Researcher: The target is a type II toxin-antitoxin system HicB family antitoxin from an Anaerolineae bacterium.

Target sequence: MNNNPQHDLAYYLTLPYTIEVIADEDGGWFVHIPLLEGCMSQGDTWEEVLEMINDAKEGWLWVALKYGHIIPEPSVIEMQALQVE

Starting nanobody, numbered sequentially: EVQLQASGGGFVQPGGSLRLSCAASGSTFGRYAMGWFRQAPGKEREFVSAIFRRQPGQSYYADSVKGRFTISRDNSKNTVYLQMNSLRAEDTATYYCAPPPFGFYRGDEDYWGQGTQVTVSS

The predicted pose of the binder on its target:
Amino acid sequence: MNNNPQHDLAYYLTLPYTIEVIADEDGGWFVHIPLLEGCMSQGDTWEEVLEMINDAKEGWLWVALKYGHIIPEPSVIEMQALQVE
Amino acid sequence: EVQLQASGGGFVQPGGSLRLSCAASGSTFGRYAMGWFRQAPGKEREFVSAIFRRQPGQSYYADSVKGRFTISRDNSKNTVYLQMNSLRAEDTATYYCAPPPFGFYRGDEDYWGQGTQVTVSS
Repeated sequence: MNNNPQHDLAYYLTLPYTIEVIADEDGGWFVHIPLLEGCMSQGDTWEEVLEMINDAKEGWLWVALKYGHIIPEPSVIEMQALQVE
Repeated sequence: EVQLQASGGGFVQPGGSLRLSCAASGSTFGRYAMGWFRQAPGKEREFVSAIFRRQPGQSYYADSVKGRFTISRDNSKNTVYLQMNSLRAEDTATYYCAPPPFGFYRGDEDYWGQGTQVTVSS
């Protein structure tokens, strides 16, 4: 029996995925979640970009669950490194 | 609102090159990051590359295409380009361009548009 995921979307939305934020020289923000390849967004204000990256994360995870893709999870080591830095 | 049209696909032998274009209409093209995605028959759409507004060095690539594909943009022509070199059979797919958010994939065909076909065959 393969390792059938017992986790739903709500579980993955609780995980502490790192969001990388890059200030655009012309104002505004670019954001991406490195562990979730292709999960990126942009916005002109912090509130806008935070909303859009959260929507992008939900969409990415929903598709991965629908198609049975392996969803990377933040590791204990990655979480400790982010916390120190 | 931005309307995007991908073009430049075709047939090419392995090792060959193609240049894809993504032309935008609308007055705000320079404010959008732009991304390329691809979908082979029977597979999911996958991320290929993205470029952010003005930063020539802020380009992102899937591992499978790093070193072979180069994304660029020409804001005077409202166009993003994908230069594809050293093409392989596995690069065969329909290629789409899209603005962010890139992770929102609910299967909306209006979001993705028609795309442009790239076929790499020996």

Modeller: All structures and binding outcomes here are predicted from modeled complexes, not measured.

Researcher: What do F52Y and R54G in CDR2 do, together with Y105F in CDR3?

Modeller: This mutant is a better predicted binder and becomes the parent sequence. Binder Tyr52 keeps the packing against target Phe30 but loses Ile22 and Met40, while positions 54 and 105 give up only marginal contacts. Binder Tyr60, Pro100 and Phe102 gain packing on target Phe30, Met40 and Gly38, respectively. No single substitution can take the credit.

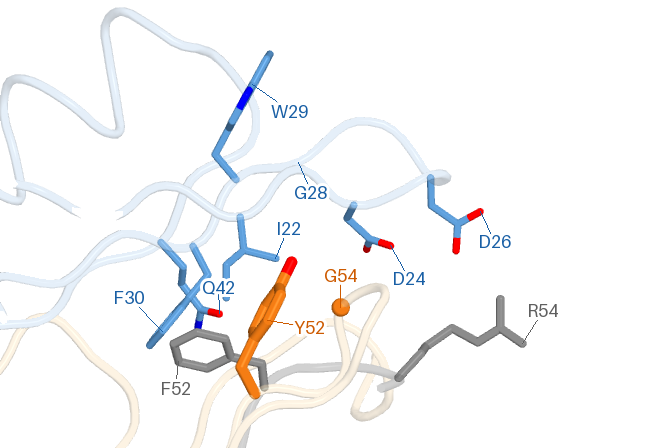
F52Y and R54G near target Ile22, Asp24, Asp26 and Phe30, with old side chains gray, new ones orange and target residues blue. Only one of the repeated predictions is pictured each time, with dashes for its possible hydrogen bonds; the text goes by what most predictions agree on, which may be fewer bonds.

Researcher: What about Y32F in CDR1, with A50K and F105P?

Modeller: They come out far behind in the prediction, with no reliable binding pose. Binder Ala50 lies against target Met40, where a long, charged lysine may fit badly, but the other substitutions could also be responsible.

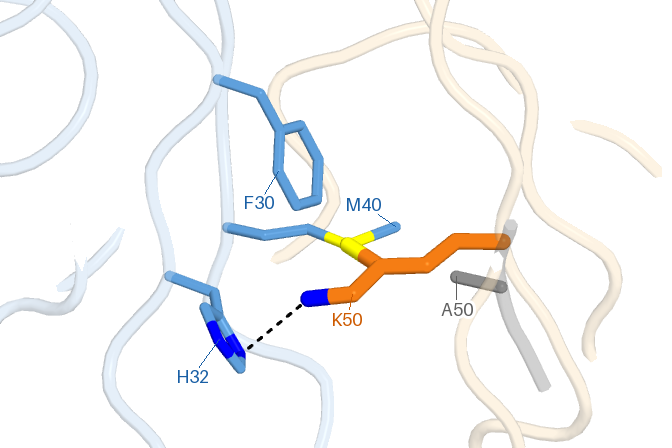
A50K with target Phe30, His32 and Met40.

Researcher: And Y52I, P101Y and F104T?

Modeller: The combination is expected to reduce affinity. Binder Ile52 still meets target Phe30, and Tyr101 keeps proline's contacts with target Ser41 and Met52. Binder Thr104 loses phenylalanine's packing on Gly59 in a target helix, although binder Phe102 gains Trp60. These shifts don't single out a cause.

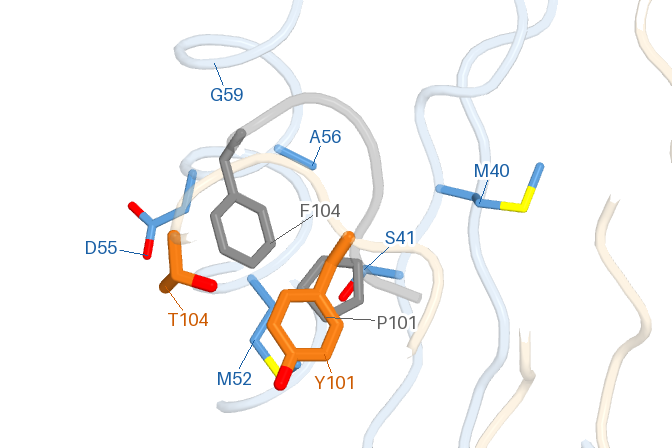
P101Y and F104T with target Ser41, Met52 and Gly59.

Researcher: How does P101T fare alone?

Modeller: It is computed to be unfavorable. Binder Pro101 rests against target Ser41 and Met52, whereas threonine only grazes the surface, and binder Phe102 loses target Gly38. Proline's rigid ring may help position CDR3 in this parent sequence.

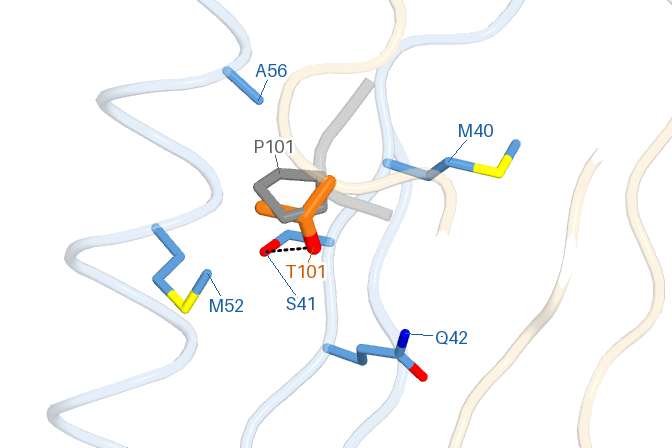
P101T with target Met40, Ser41, Gln42 and Met52.

Researcher: What happens with Y52R?

Modeller: The mutant comes out ahead in the prediction and is the new parent sequence. Tyrosine packs only against target Phe30. Arginine keeps that contact, adds Ile22, hydrogen bonds to the Ala23 backbone and forms a salt bridge with Asp24. Its hydrocarbon stem and positive tip seem to suit strands where hydrophobic residues adjoin an acid. Binder Arg53 also engages target Gln42 and Gly43, and takes over the Asp44 salt bridge from binder Arg31.

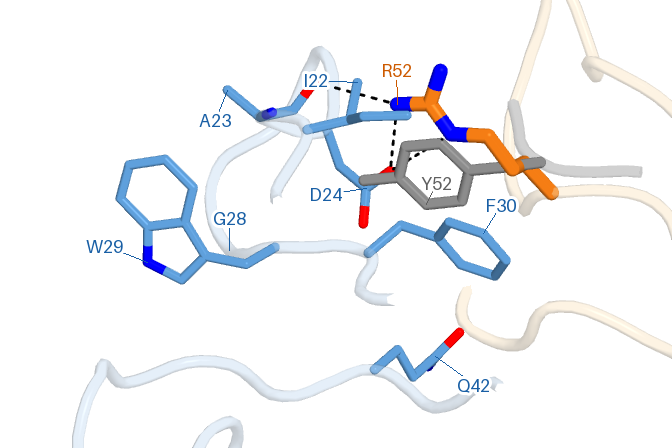
Y52R with target Ile22, Ala23, Asp24 and Phe30.

Researcher: Suppose we combine R52V, P101K and F102I?

Modeller: That gives a much poorer predicted binder. Val52 retains only target Phe30. Binder Lys101 adds a backbone hydrogen bond to target Ser41, but Ile102 loses phenylalanine's packing and backbone pairing with target Met40. Both loops lose anchors, so the blame may be shared.

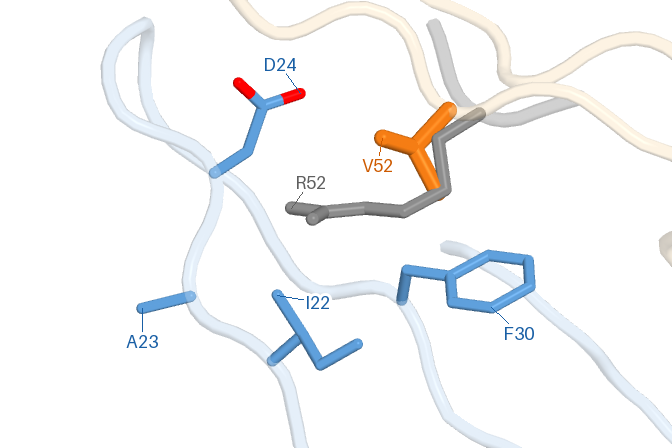
R52V with target Ile22, Ala23, Asp24 and Phe30.

Researcher: What does F102S do by itself?

Modeller: It is expected to reduce affinity. Binder Phe102 packs against target Met40 and hydrogen bonds to its backbone, while serine makes no lasting contact. Binder Pro100 also shifts from target Ser41 and Gln42 to Met40. Serine could make the same backbone bond, so the aromatic ring probably helps seat the loop.

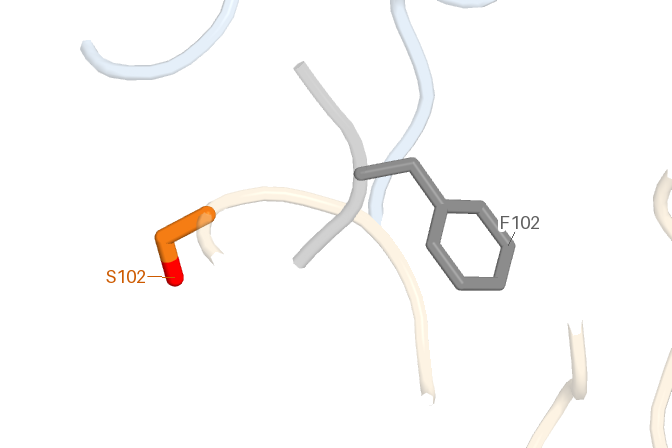
F102S, with the old binder laid onto the new pose and no target residue close enough to be drawn.

Researcher: And R52L?

Modeller: It is computed to be strongly unfavorable. Leucine reaches target Phe30 but loses Ile22 and cannot supply the polar bonds to Ala23 and Asp24. Binder Arg53 also loses its bond to the target Gly43 backbone. Hydrophobic contact alone seems insufficient here.

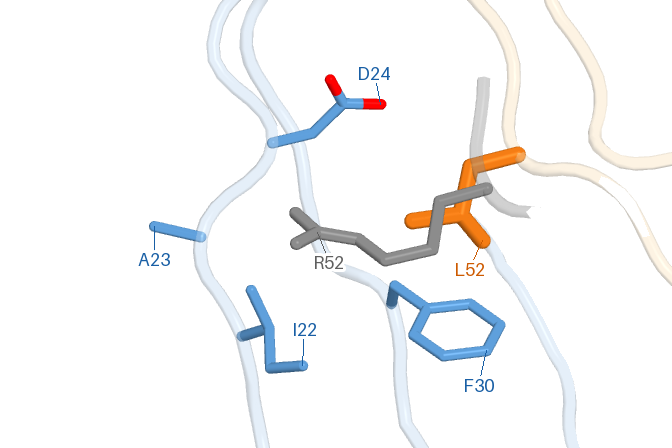
R52L with target Ile22, Ala23, Asp24 and Phe30.

Researcher: How about F105V?

Modeller: Predicted binding is essentially unchanged, and the parent sequence keeps Phe105. The ring's contact with target Val63 gives way to valine packing against Gly59 and Trp62, apparently an even trade along the helix.

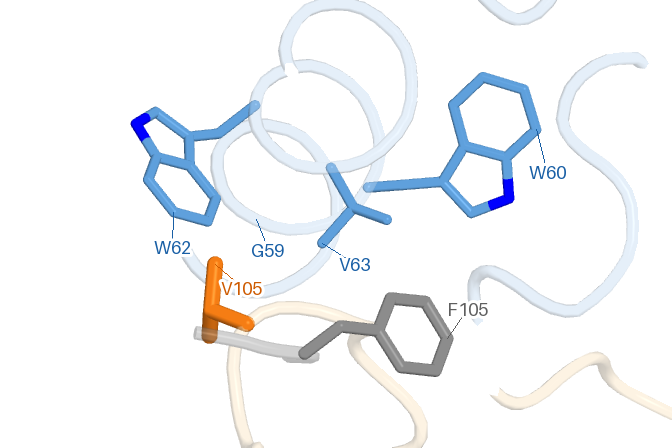
F105V with target Gly59, Trp60, Trp62 and Val63.

Researcher: What about R31S and A33F in CDR1, plus R52Y?

Modeller: This mutant falls far behind in the prediction. Binder positions 31 and 33 both lose their backbone hydrogen bonds to target Gln42, though Phe33 packs against target Phe30 and Met40. Binder Tyr52 hydrogen bonds to target Asp24 but lacks the charge for a salt bridge. The added aromatic packing apparently cannot offset the polar losses.

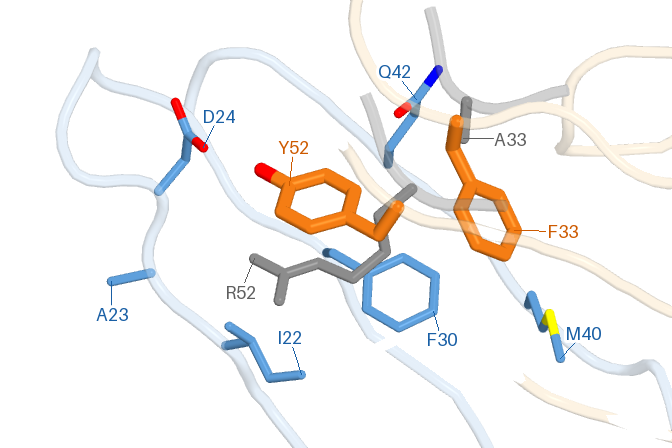
R52Y and A33F with target Asp24, Phe30, Met40 and Gln42.

Researcher: What does R52V do alone?

Modeller: It is expected to reduce affinity sharply. Valine keeps target Phe30 and loses Ile22, Ala23 and Asp24, with no contact changes elsewhere. That points directly to the value of arginine's reach and charge.

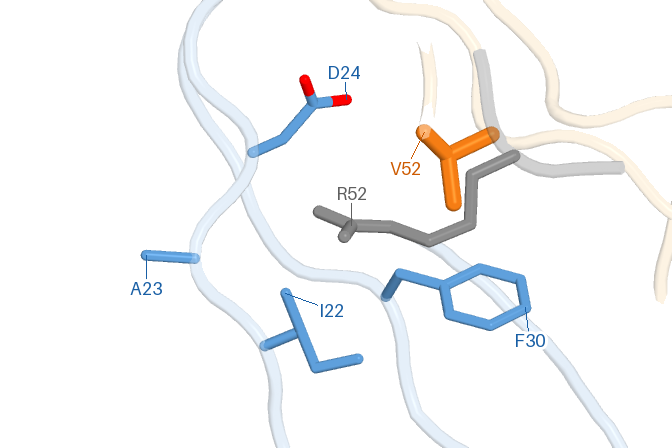
R52V with target Ile22, Ala23, Asp24 and Phe30.

Researcher: And Y32F, R52Y and P101F together?

Modeller: They make a far poorer predicted binder, with no dependable pose from which to read contacts. Losing binder Arg52 plausibly contributes. Y32F appears in both mutants that lack a reliable pose, but it is never tested alone and binder Tyr32 only brushes target Gln42.

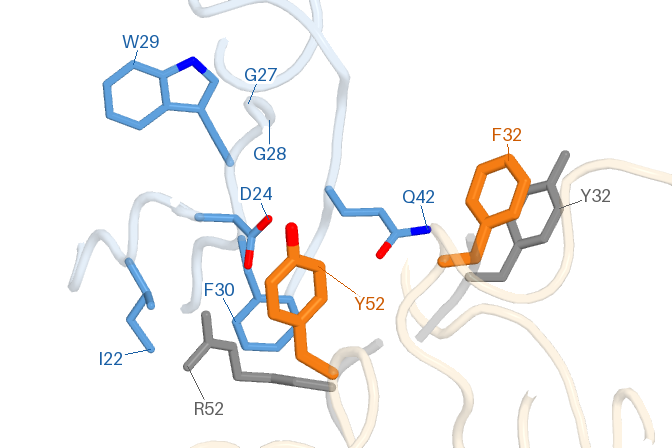
R52Y and Y32F with target Ile22, Asp24, Phe30 and Gln42.

Researcher: What is the effect of A50H in CDR2?

Modeller: It is computed to be highly unfavorable. Alanine lightly touches target Met40, while histidine packs against both Met40 and Phe30. However, binder Ala33 loses Phe30 and binder Tyr60 loses Met40, suggesting that the larger ring crowds out its neighbors.

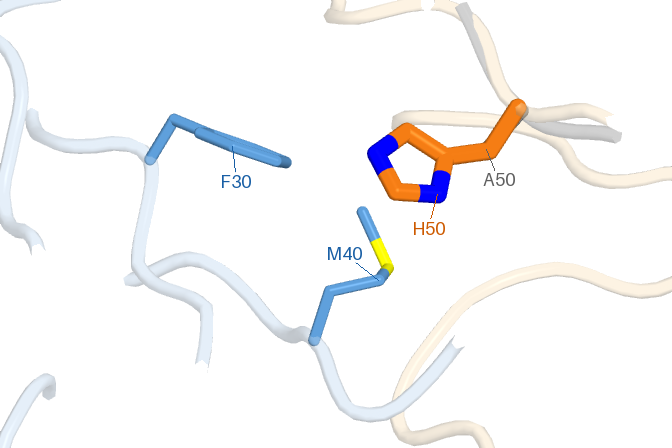
A50H with target Phe30 and Met40.

Researcher: How does P100L in CDR3 do?

Modeller: It is expected to enhance affinity, and it joins the parent sequence. Proline lies against target Ser41 and Gln42, whereas leucine packs on Met40, which binder Ala50 also regains. A better hydrophobic fit around that methionine may outweigh the loss of binder Phe102's backbone bond to it.

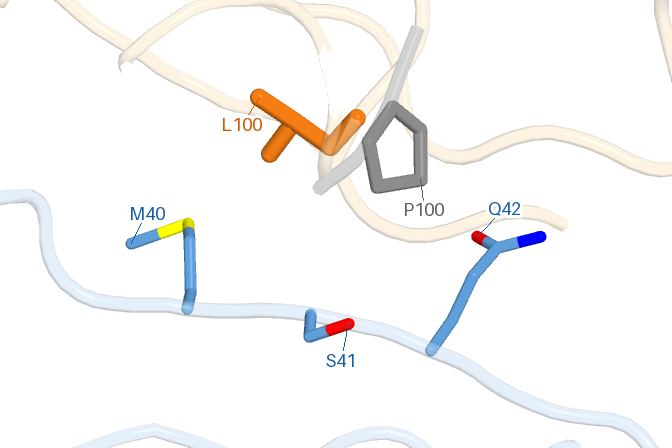
P100L with target Met40, Ser41 and Gln42.

Researcher: And F105Y?

Modeller: It comes out about level in the prediction, so binder Phe105 stays. In this parent sequence phenylalanine only skims target Asp55, while tyrosine packs against Gly59. The extra contact brings no evident benefit.

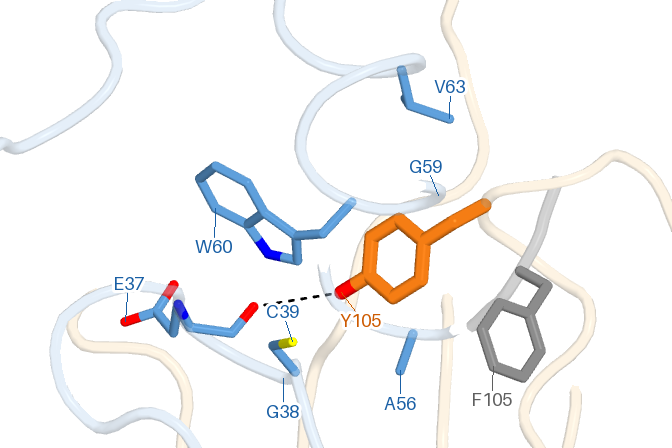
F105Y with target Gly59, Trp60 and Val63.

Researcher: What about A33S, G54S and P101T together?

Modeller: This mutant is a better predicted binder, and all three are kept. Binder Ser33 retains the backbone hydrogen bond to target Gln42 and adds another bond to it. Binder Ser54 packs against target Asp24 and bonds to the backbone of Glu25, which glycine hardly reaches. Binder Thr101 packs on target Gln42 and Met52, where proline's contacts have become faint. P101T alone is unfavorable in the earlier background, so either Leu100 changes its setting or the serines compensate for it.

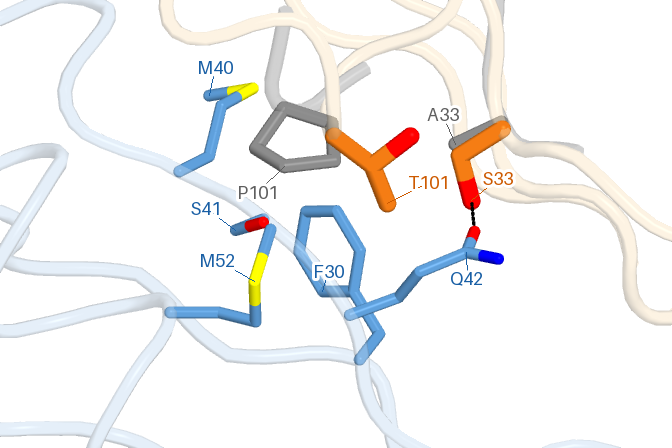
P101T and A33S with target Phe30, Met40, Gln42 and Met52.

Researcher: Which design is best overall?

Modeller: That last mutant, which comes out far ahead of the starting nanobody in the prediction and has a confidently modeled interface. It carries A33S, F52R, R54S, P100L, P101T and Y105F.

Final sequence: EVQLQASGGGFVQPGGSLRLSCAASGSTFGRYSMGWFRQAPGKEREFVSAIRRSQPGQSYYADSVKGRFTISRDNSKNTVYLQMNSLRAEDTATYYCAPLTFGFFRGDEDYWGQGTQVTVSS

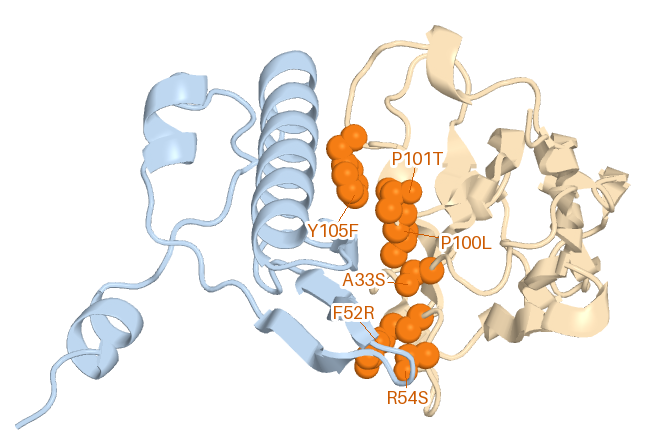
The whole final complex, with the target pale blue, the binder pale orange and side chains that differ from the start as orange spheres.

Researcher: So what does this target want from a binder?

Modeller: The predictions most clearly favor arginine at binder position 52, spanning target Ile22 and Phe30 to reach Ala23 and Asp24. Beside it, binder Arg53 pairs with target Asp24 and Asp44. Around target Met40 they favor hydrophobic cover from binder Leu100 and framework Phe47 and Tyr60, with a small residue at position 50.

The best design also keeps backbone bonds from binder positions 31 and 33 to target Gln42. Its serines at 33 and 54 add hydrogen bonds, though neither is tested alone. Binder position 105 tolerates phenylalanine, tyrosine or valine, and the best choice at 101 may depend on its neighbors.

The predictions argue against uncharged replacements for Arg52, bulk at position 50 and, at least alongside Pro100, shrinking Phe102 to serine.